The target is NADH dehydrogenase subunit E from Ruminococcus.

Target sequence: MKIKVCIGSSCHLKGSRQVVEQLQALIAQKKLEDQIELAGTFCMNNCQNGVCVSCDDQIYSLTPDTVDQFFNNEVLTKL

Starting minibinder sequence: SNRLYARLFIEALRPHLSPRQVAKVDRALNHLIDKGNEAAYIEMMAFTERLIQIPDDAEIDRRLDAKVAKVFAQN

A model of the two together, with the target as the first chain:
């Protein structure tokens, strides 16, 4: 499974560094490093309301407050 | 950390630039992280994002070389 986070400089200012760090910490905590690849990407649609993240070709808009819910609801359910 | 983020940025950059160009960006970003210059680090990323929009590879090289020289000369 590949999770892509928008890593542009404007997304960095919107909190994508925090989202990346939270996702990496959750992957490590659950010991899923062999099953989940965290990657960066450019030019996702509609980054205005949060940090764009893709999983299984679906695009989500996340903030640091919603990363846990995303991981539990969209990531763990698809492993 | 900015190093994890920079690693992801560099990996996303590989389809857009030559290996030599990617290596120059990598060195510049890590240098700025080592110096703790957050503003220059963010600016270097913004610069690189504009760079990959340029269709002429020779112009990419010219701008990148000038920017990298400036990054290392200021520190």

All structures and binding effects described here were computed, and none has been tested by experiment.

The first variant, E49->D, left predicted affinity essentially unchanged. In the binder's third helix, E49 had packed against target G8 and S9 and hydrogen-bonded to S9, including its backbone. The shorter aspartate gave up the packing on S9 but kept the hydrogen bonds. The starting design remained the template, the best design so far and the basis for the next mutation.

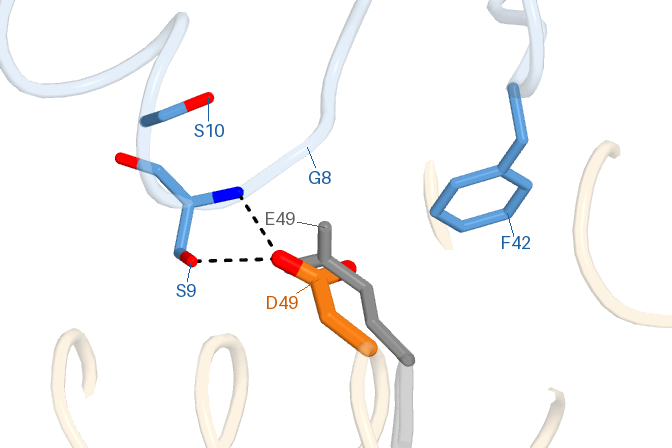
E49->D is shown near target G8, S9 and F42, with the old side chain in gray, the new one in orange and target residues in blue. Throughout, dashed lines are the polar contacts of just the one model drawn; the text goes by what most predictions agree on, which may be fewer bonds.

Reversing the charge with E49->K made little difference to computed binding. Lysine abandoned target G8 and S9 and lay against target F42. Binder Y5 lost its hydrogen bond to the target I7 backbone, while binder L8 gained packing on I7, and binder F9 and M45 on G8. The new packing may have offset the lost bonds.

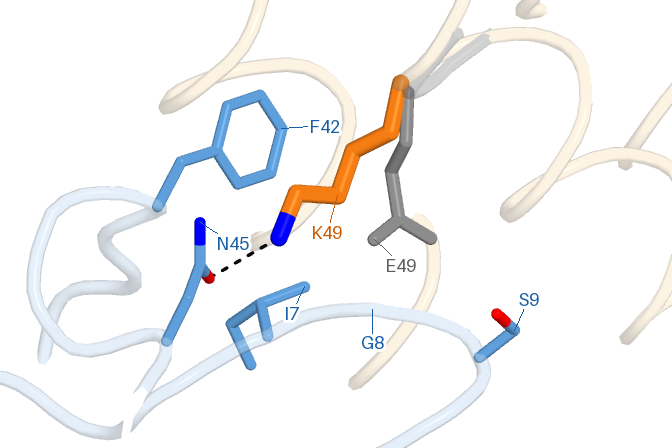
E49->K is shown with target G8, S9, F42 and N45.

With E38->K, also in helix 3, the modelled interaction was about as strong as before. The glutamate had only grazed target H12 and R17, and the lysine found no lasting partner. Binder E49 lost its packing on target S9. Position 38 appeared to contribute little in this template.

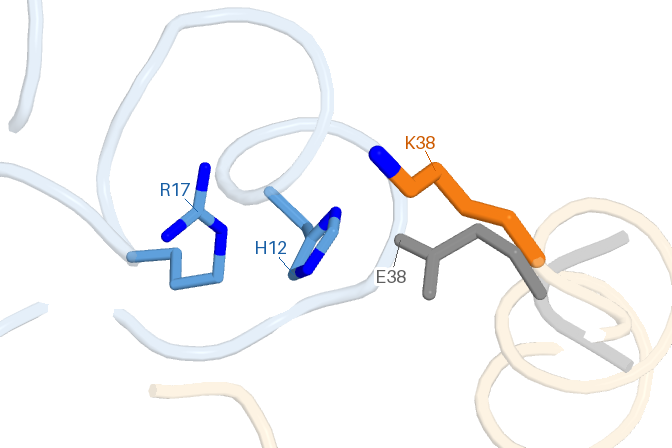
E38->K is shown beside target H12 and R17.

F9->Y, in the binder's first helix, was predicted to stabilize the complex. Tyrosine packed against target I7 and F42 just as phenylalanine had, preserving an aromatic ring against these hydrophobic side chains. Its hydroxyl made no identified hydrogen bond to the target, so the contacts did not explain the gain. This variant became the template.

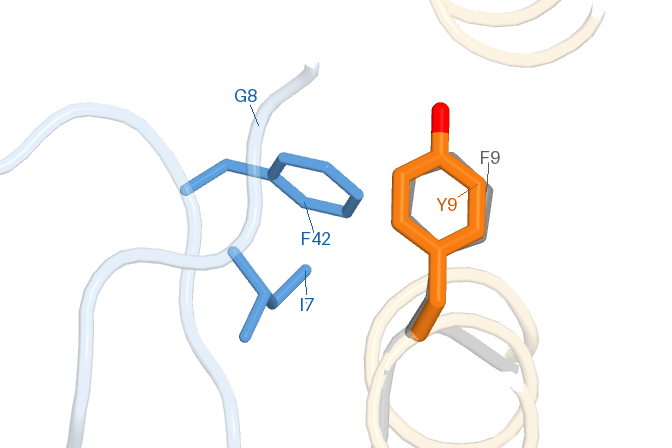
F9->Y is shown with target I7, G8 and F42.

Computed binding went down with M45->V. From helix 3, methionine had reached both target S9 and H12, whereas the short, branched valine reached only S9. Binder Y5 also lost its hydrogen bond to the target G8 backbone. A new salt bridge between binder E38 and target R17, and packing of binder I52 on target F42, apparently did not compensate. Methionine was retained.

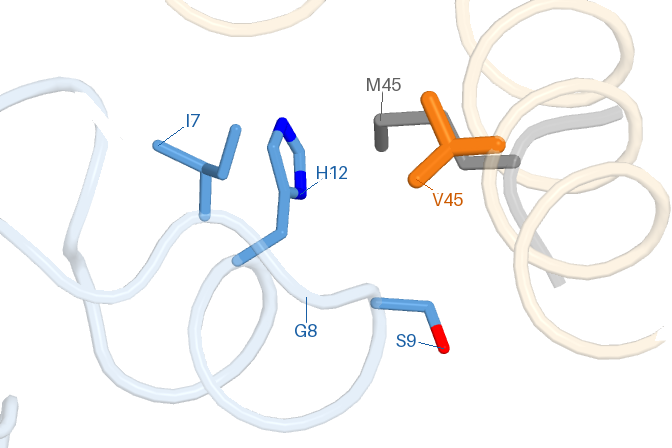
M45->V is shown with target G8, S9 and H12.

E49->H had no appreciable effect on predicted affinity. Histidine only brushed target F42 and C43, giving up the glutamate's packing and its hydrogen bonds to target S9. Binder Y5 lost its bond to the target I7 backbone, but binder Y9 and M45 gained packing on target G8, and binder I42 on S9. As with lysine, neighboring residues seemed able to make up the loss. E49 stayed in the template.

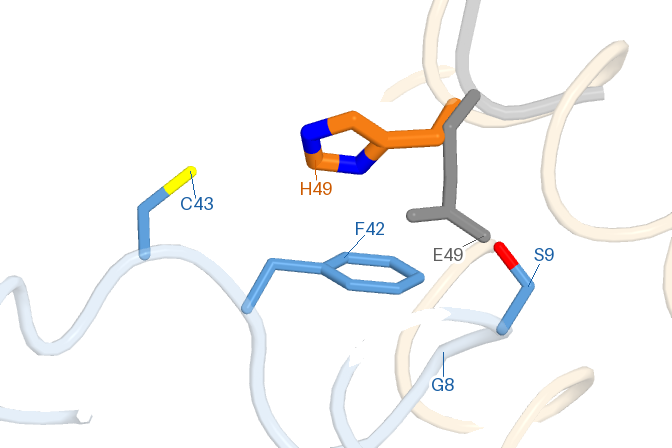
E49->H is shown with target S9, F42 and C43.

The modelled interaction got stronger with I52->M. Isoleucine at this helix 3 position had made no persistent contact with the target, while the longer, flexible methionine packed on target F42. Binder A12 also gained contact with target G40. Extra hydrophobic packing could have helped, although relief from a β-branched residue within a helix was another possible cause. The mutation was carried forward alongside Y9.

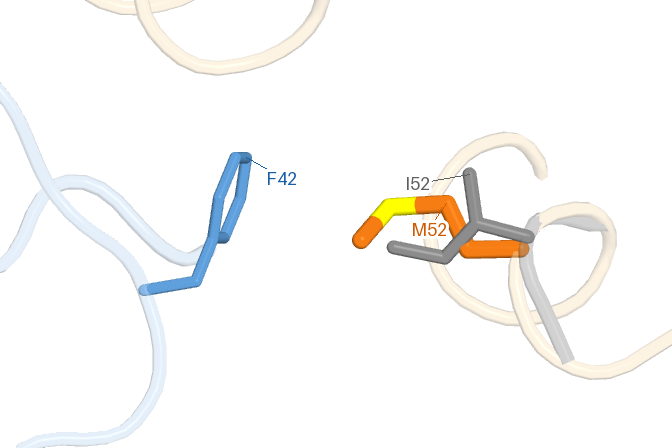
I52->M is shown next to target F42.

N2->D, at the start of helix 1, neither raised nor lowered computed binding appreciably. Asparagine had hydrogen-bonded to target H12 and R17 and packed against R17. Aspartate replaced these contacts with a salt bridge to R17, and binder H16 gained packing on target F42. The charge pair seemed an even trade for the neutral contacts, and N2 was kept.

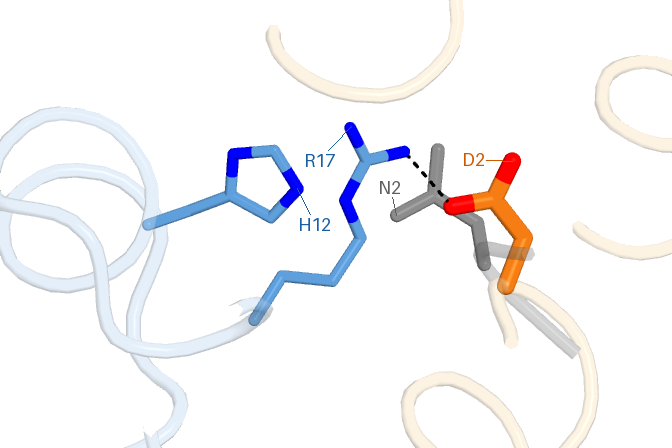
N2->D is shown with target H12 and R17.

Predicted affinity was higher for Y41->F. This helix 3 residue made only marginal contact with target H12, with or without its hydroxyl. The visible change lay one helical turn away, where binder E38 formed a salt bridge with target R17. The benefit may therefore have been indirect, with a less polar ring settling the helix differently. F41 joined Y9 and M52 in the template.

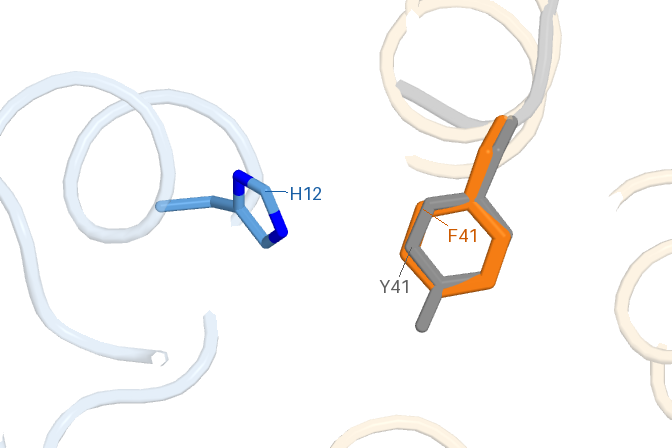
Y41->F is shown beside target H12.

For K70->E, the modelled interaction stayed much the same. Position 70 lay in the binder's fourth helix, and neither lysine nor glutamate engaged the target, consistent with a charge reversal too remote to matter. The template was unchanged.

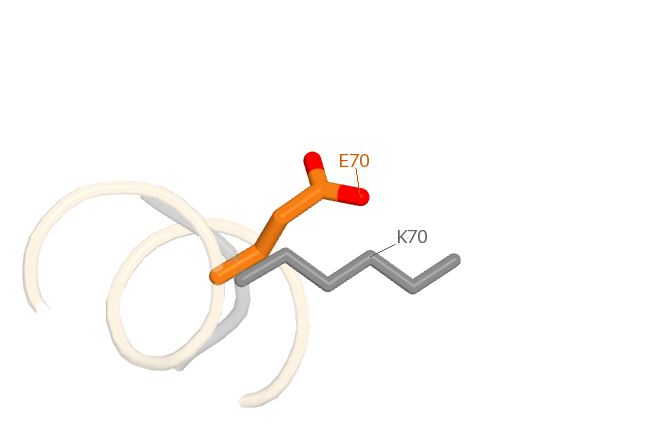
K70->E is shown with no target residue near enough to be drawn.

M45->F was predicted to destabilize the complex substantially. Phenylalanine still packed on target S9 and H12, but the surrounding contacts suffered. Binder N2 lost its hydrogen bond to target H12, binder Y5 lost its bond to the target G8 backbone, and binder I42 came away from target L13. The rigid ring may have wedged these surfaces apart. Together with the valine result, this suggested that the site needed both the reach and the slender shape of methionine, which was retained.

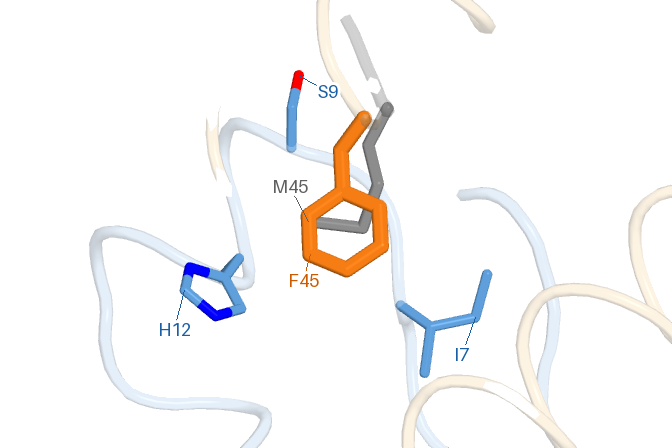
M45->F is shown with target I7, S9 and H12.

Computed binding fell sharply with Y9->M. Methionine touched the same target residues as tyrosine, I7 and F42. Nearby, binder A12 lost contact with I7 and binder L13 gained contact with F42. These modest shifts did not readily account for so large a drop, though a flat ring plausibly fitted between I7 and F42 better than a flexible chain. Y9 was kept.

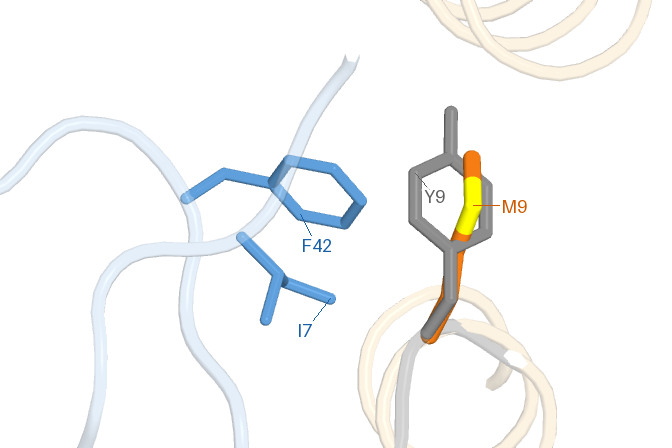
Y9->M is shown with target I7 and F42.

I42->A weakened the modelled interaction. The binder's isoleucine had packed against H12 and L13 in a target helix, whereas alanine made only glancing contact with target S9 and H12. The hydrogen bond from binder N2 to H12 also disappeared. A methyl group was probably too small to cover this patch, and the mutation was dropped.

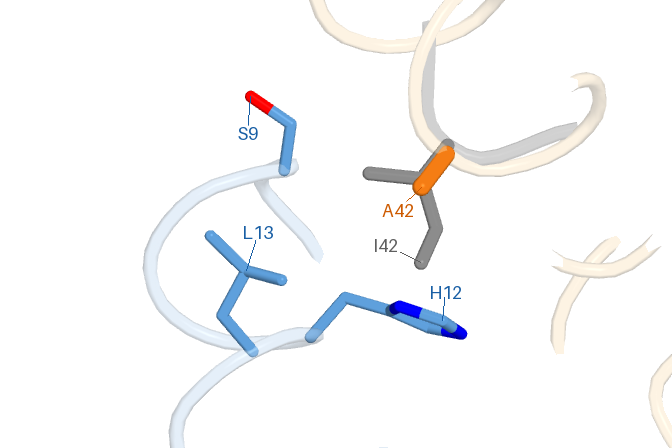
I42->A is shown with target S9, H12 and L13.

Predicted affinity was lower with L4->V. Leucine in helix 1 had rested on target V20 and Q24, but valine, one carbon shorter, scarcely reached V20 and no longer packed on Q24. The salt bridge between binder E38 and target R17 was lost as well. Side-chain length appeared to matter against this target helix, and L4 remained.

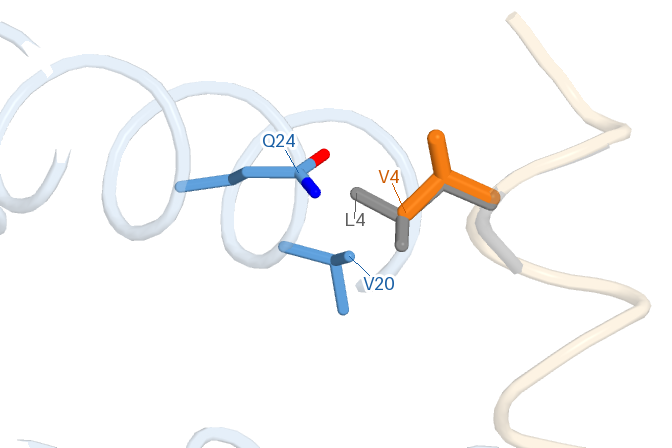
L4->V is shown with target V20 and Q24.

M52->L left computed binding about level with the template. Leucine did not maintain the methionine's contact with target F42, although binder L13 gained packing there. Direct contact from position 52 was thus apparently dispensable. Either L13 compensated, or methionine and leucine both suited the helix better than the original isoleucine. M52 was retained.

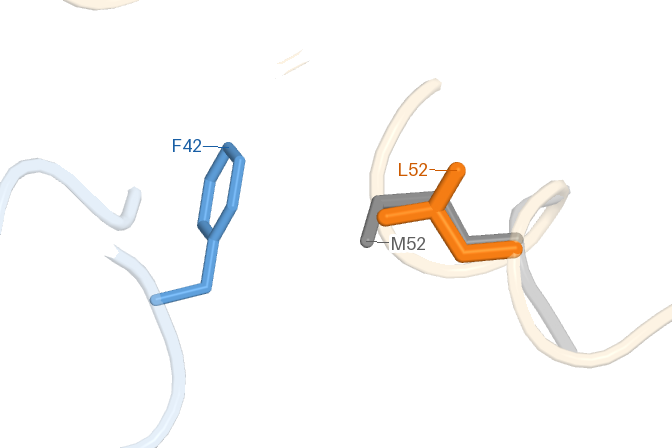
M52->L is shown next to target F42.

F41->L was predicted to destabilize the complex. Leucine lacked even the phenylalanine's light touch on target H12. Binder E38 gained a hydrogen bond to H12, but binder N2 lost its own, and binder A12 lost packing on target I7. Since phenylalanine fared better than both tyrosine and leucine, a nonpolar ring here may have helped position the neighboring interface residues. F41 stayed.

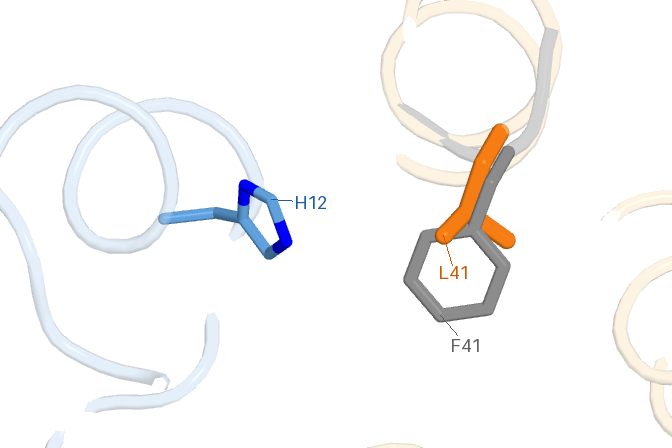
F41->L is shown beside target H12.

With S1->L, the modelled interaction became much weaker. The binder's N-terminal serine had hydrogen-bonded through its backbone to target E21, whereas leucine held no stable contact. The bonds from binder N2 to target H12 and from binder Y5 to the target G8 backbone were also lost. Although leucine has the same backbone, its bulky hydrophobic side chain may have displaced the terminus and disturbed the start of helix 1. The mutation was not kept.

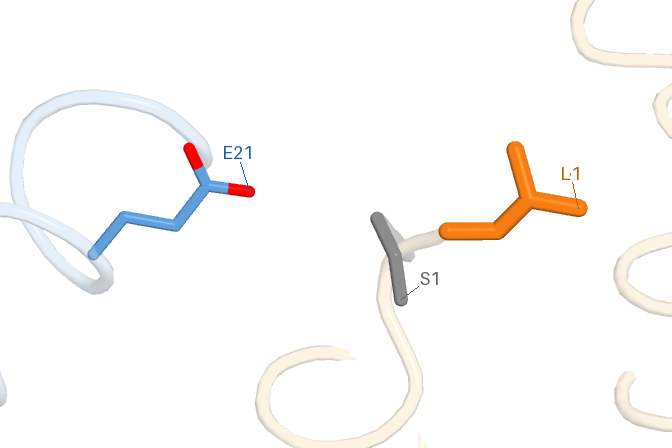
S1->L is shown with target E21.

The best design overall carried F9->Y/Y41->F/I52->M. Its predicted affinity was much higher than that of the starting design, and its interface was modelled with confidence.

Final sequence: SNRLYARLYIEALRPHLSPRQVAKVDRALNHLIDKGNEAAFIEMMAFTERLMQIPDDAEIDRRLDAKVAKVFAQN

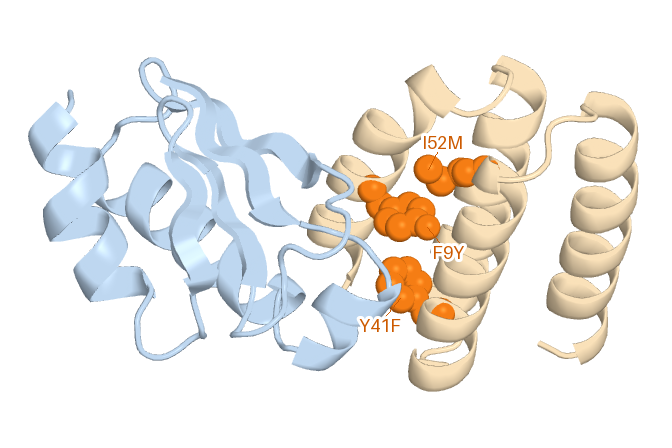
The final complex is shown with the target in pale blue, the binder in pale orange and the side chains that differ from the start as orange spheres.

Overall, the predictions favored closely fitted packing from binder helices 1 and 3. In helix 1, they favored an aromatic residue at position 9, preferably tyrosine, against target I7 and F42, leucine at position 4 against target V20 and Q24, and serine at the terminus beside target E21. Binder Y5 packed among target I7, H12, S16, R17 and V20 and hydrogen-bonded to S16 and the I7 and G8 backbone. Binder L8 covered target V20, L38 and A39, while binder A12 and H16 lay against target F42. These last positions and Y5 were never mutated, so their importance was inferred from contacts alone.

In helix 3, the models preferred methionine at position 45 against target S9 and H12, a sizable hydrophobic residue such as isoleucine at 42 against target H12 and L13, phenylalanine at 41, and methionine or leucine at 52. Charge changes at binder positions 2, 38, 49 and 70 brought no predicted benefit, although position 38 was tested only before its salt bridge with target R17 had formed. The changes to avoid, on these predictions, were shortening the side chains at binder positions 4, 42 or 45, placing a rigid ring at 45, replacing the rings at 9 or 41 with aliphatic chains, and putting a bulky hydrophobic residue at the N-terminus.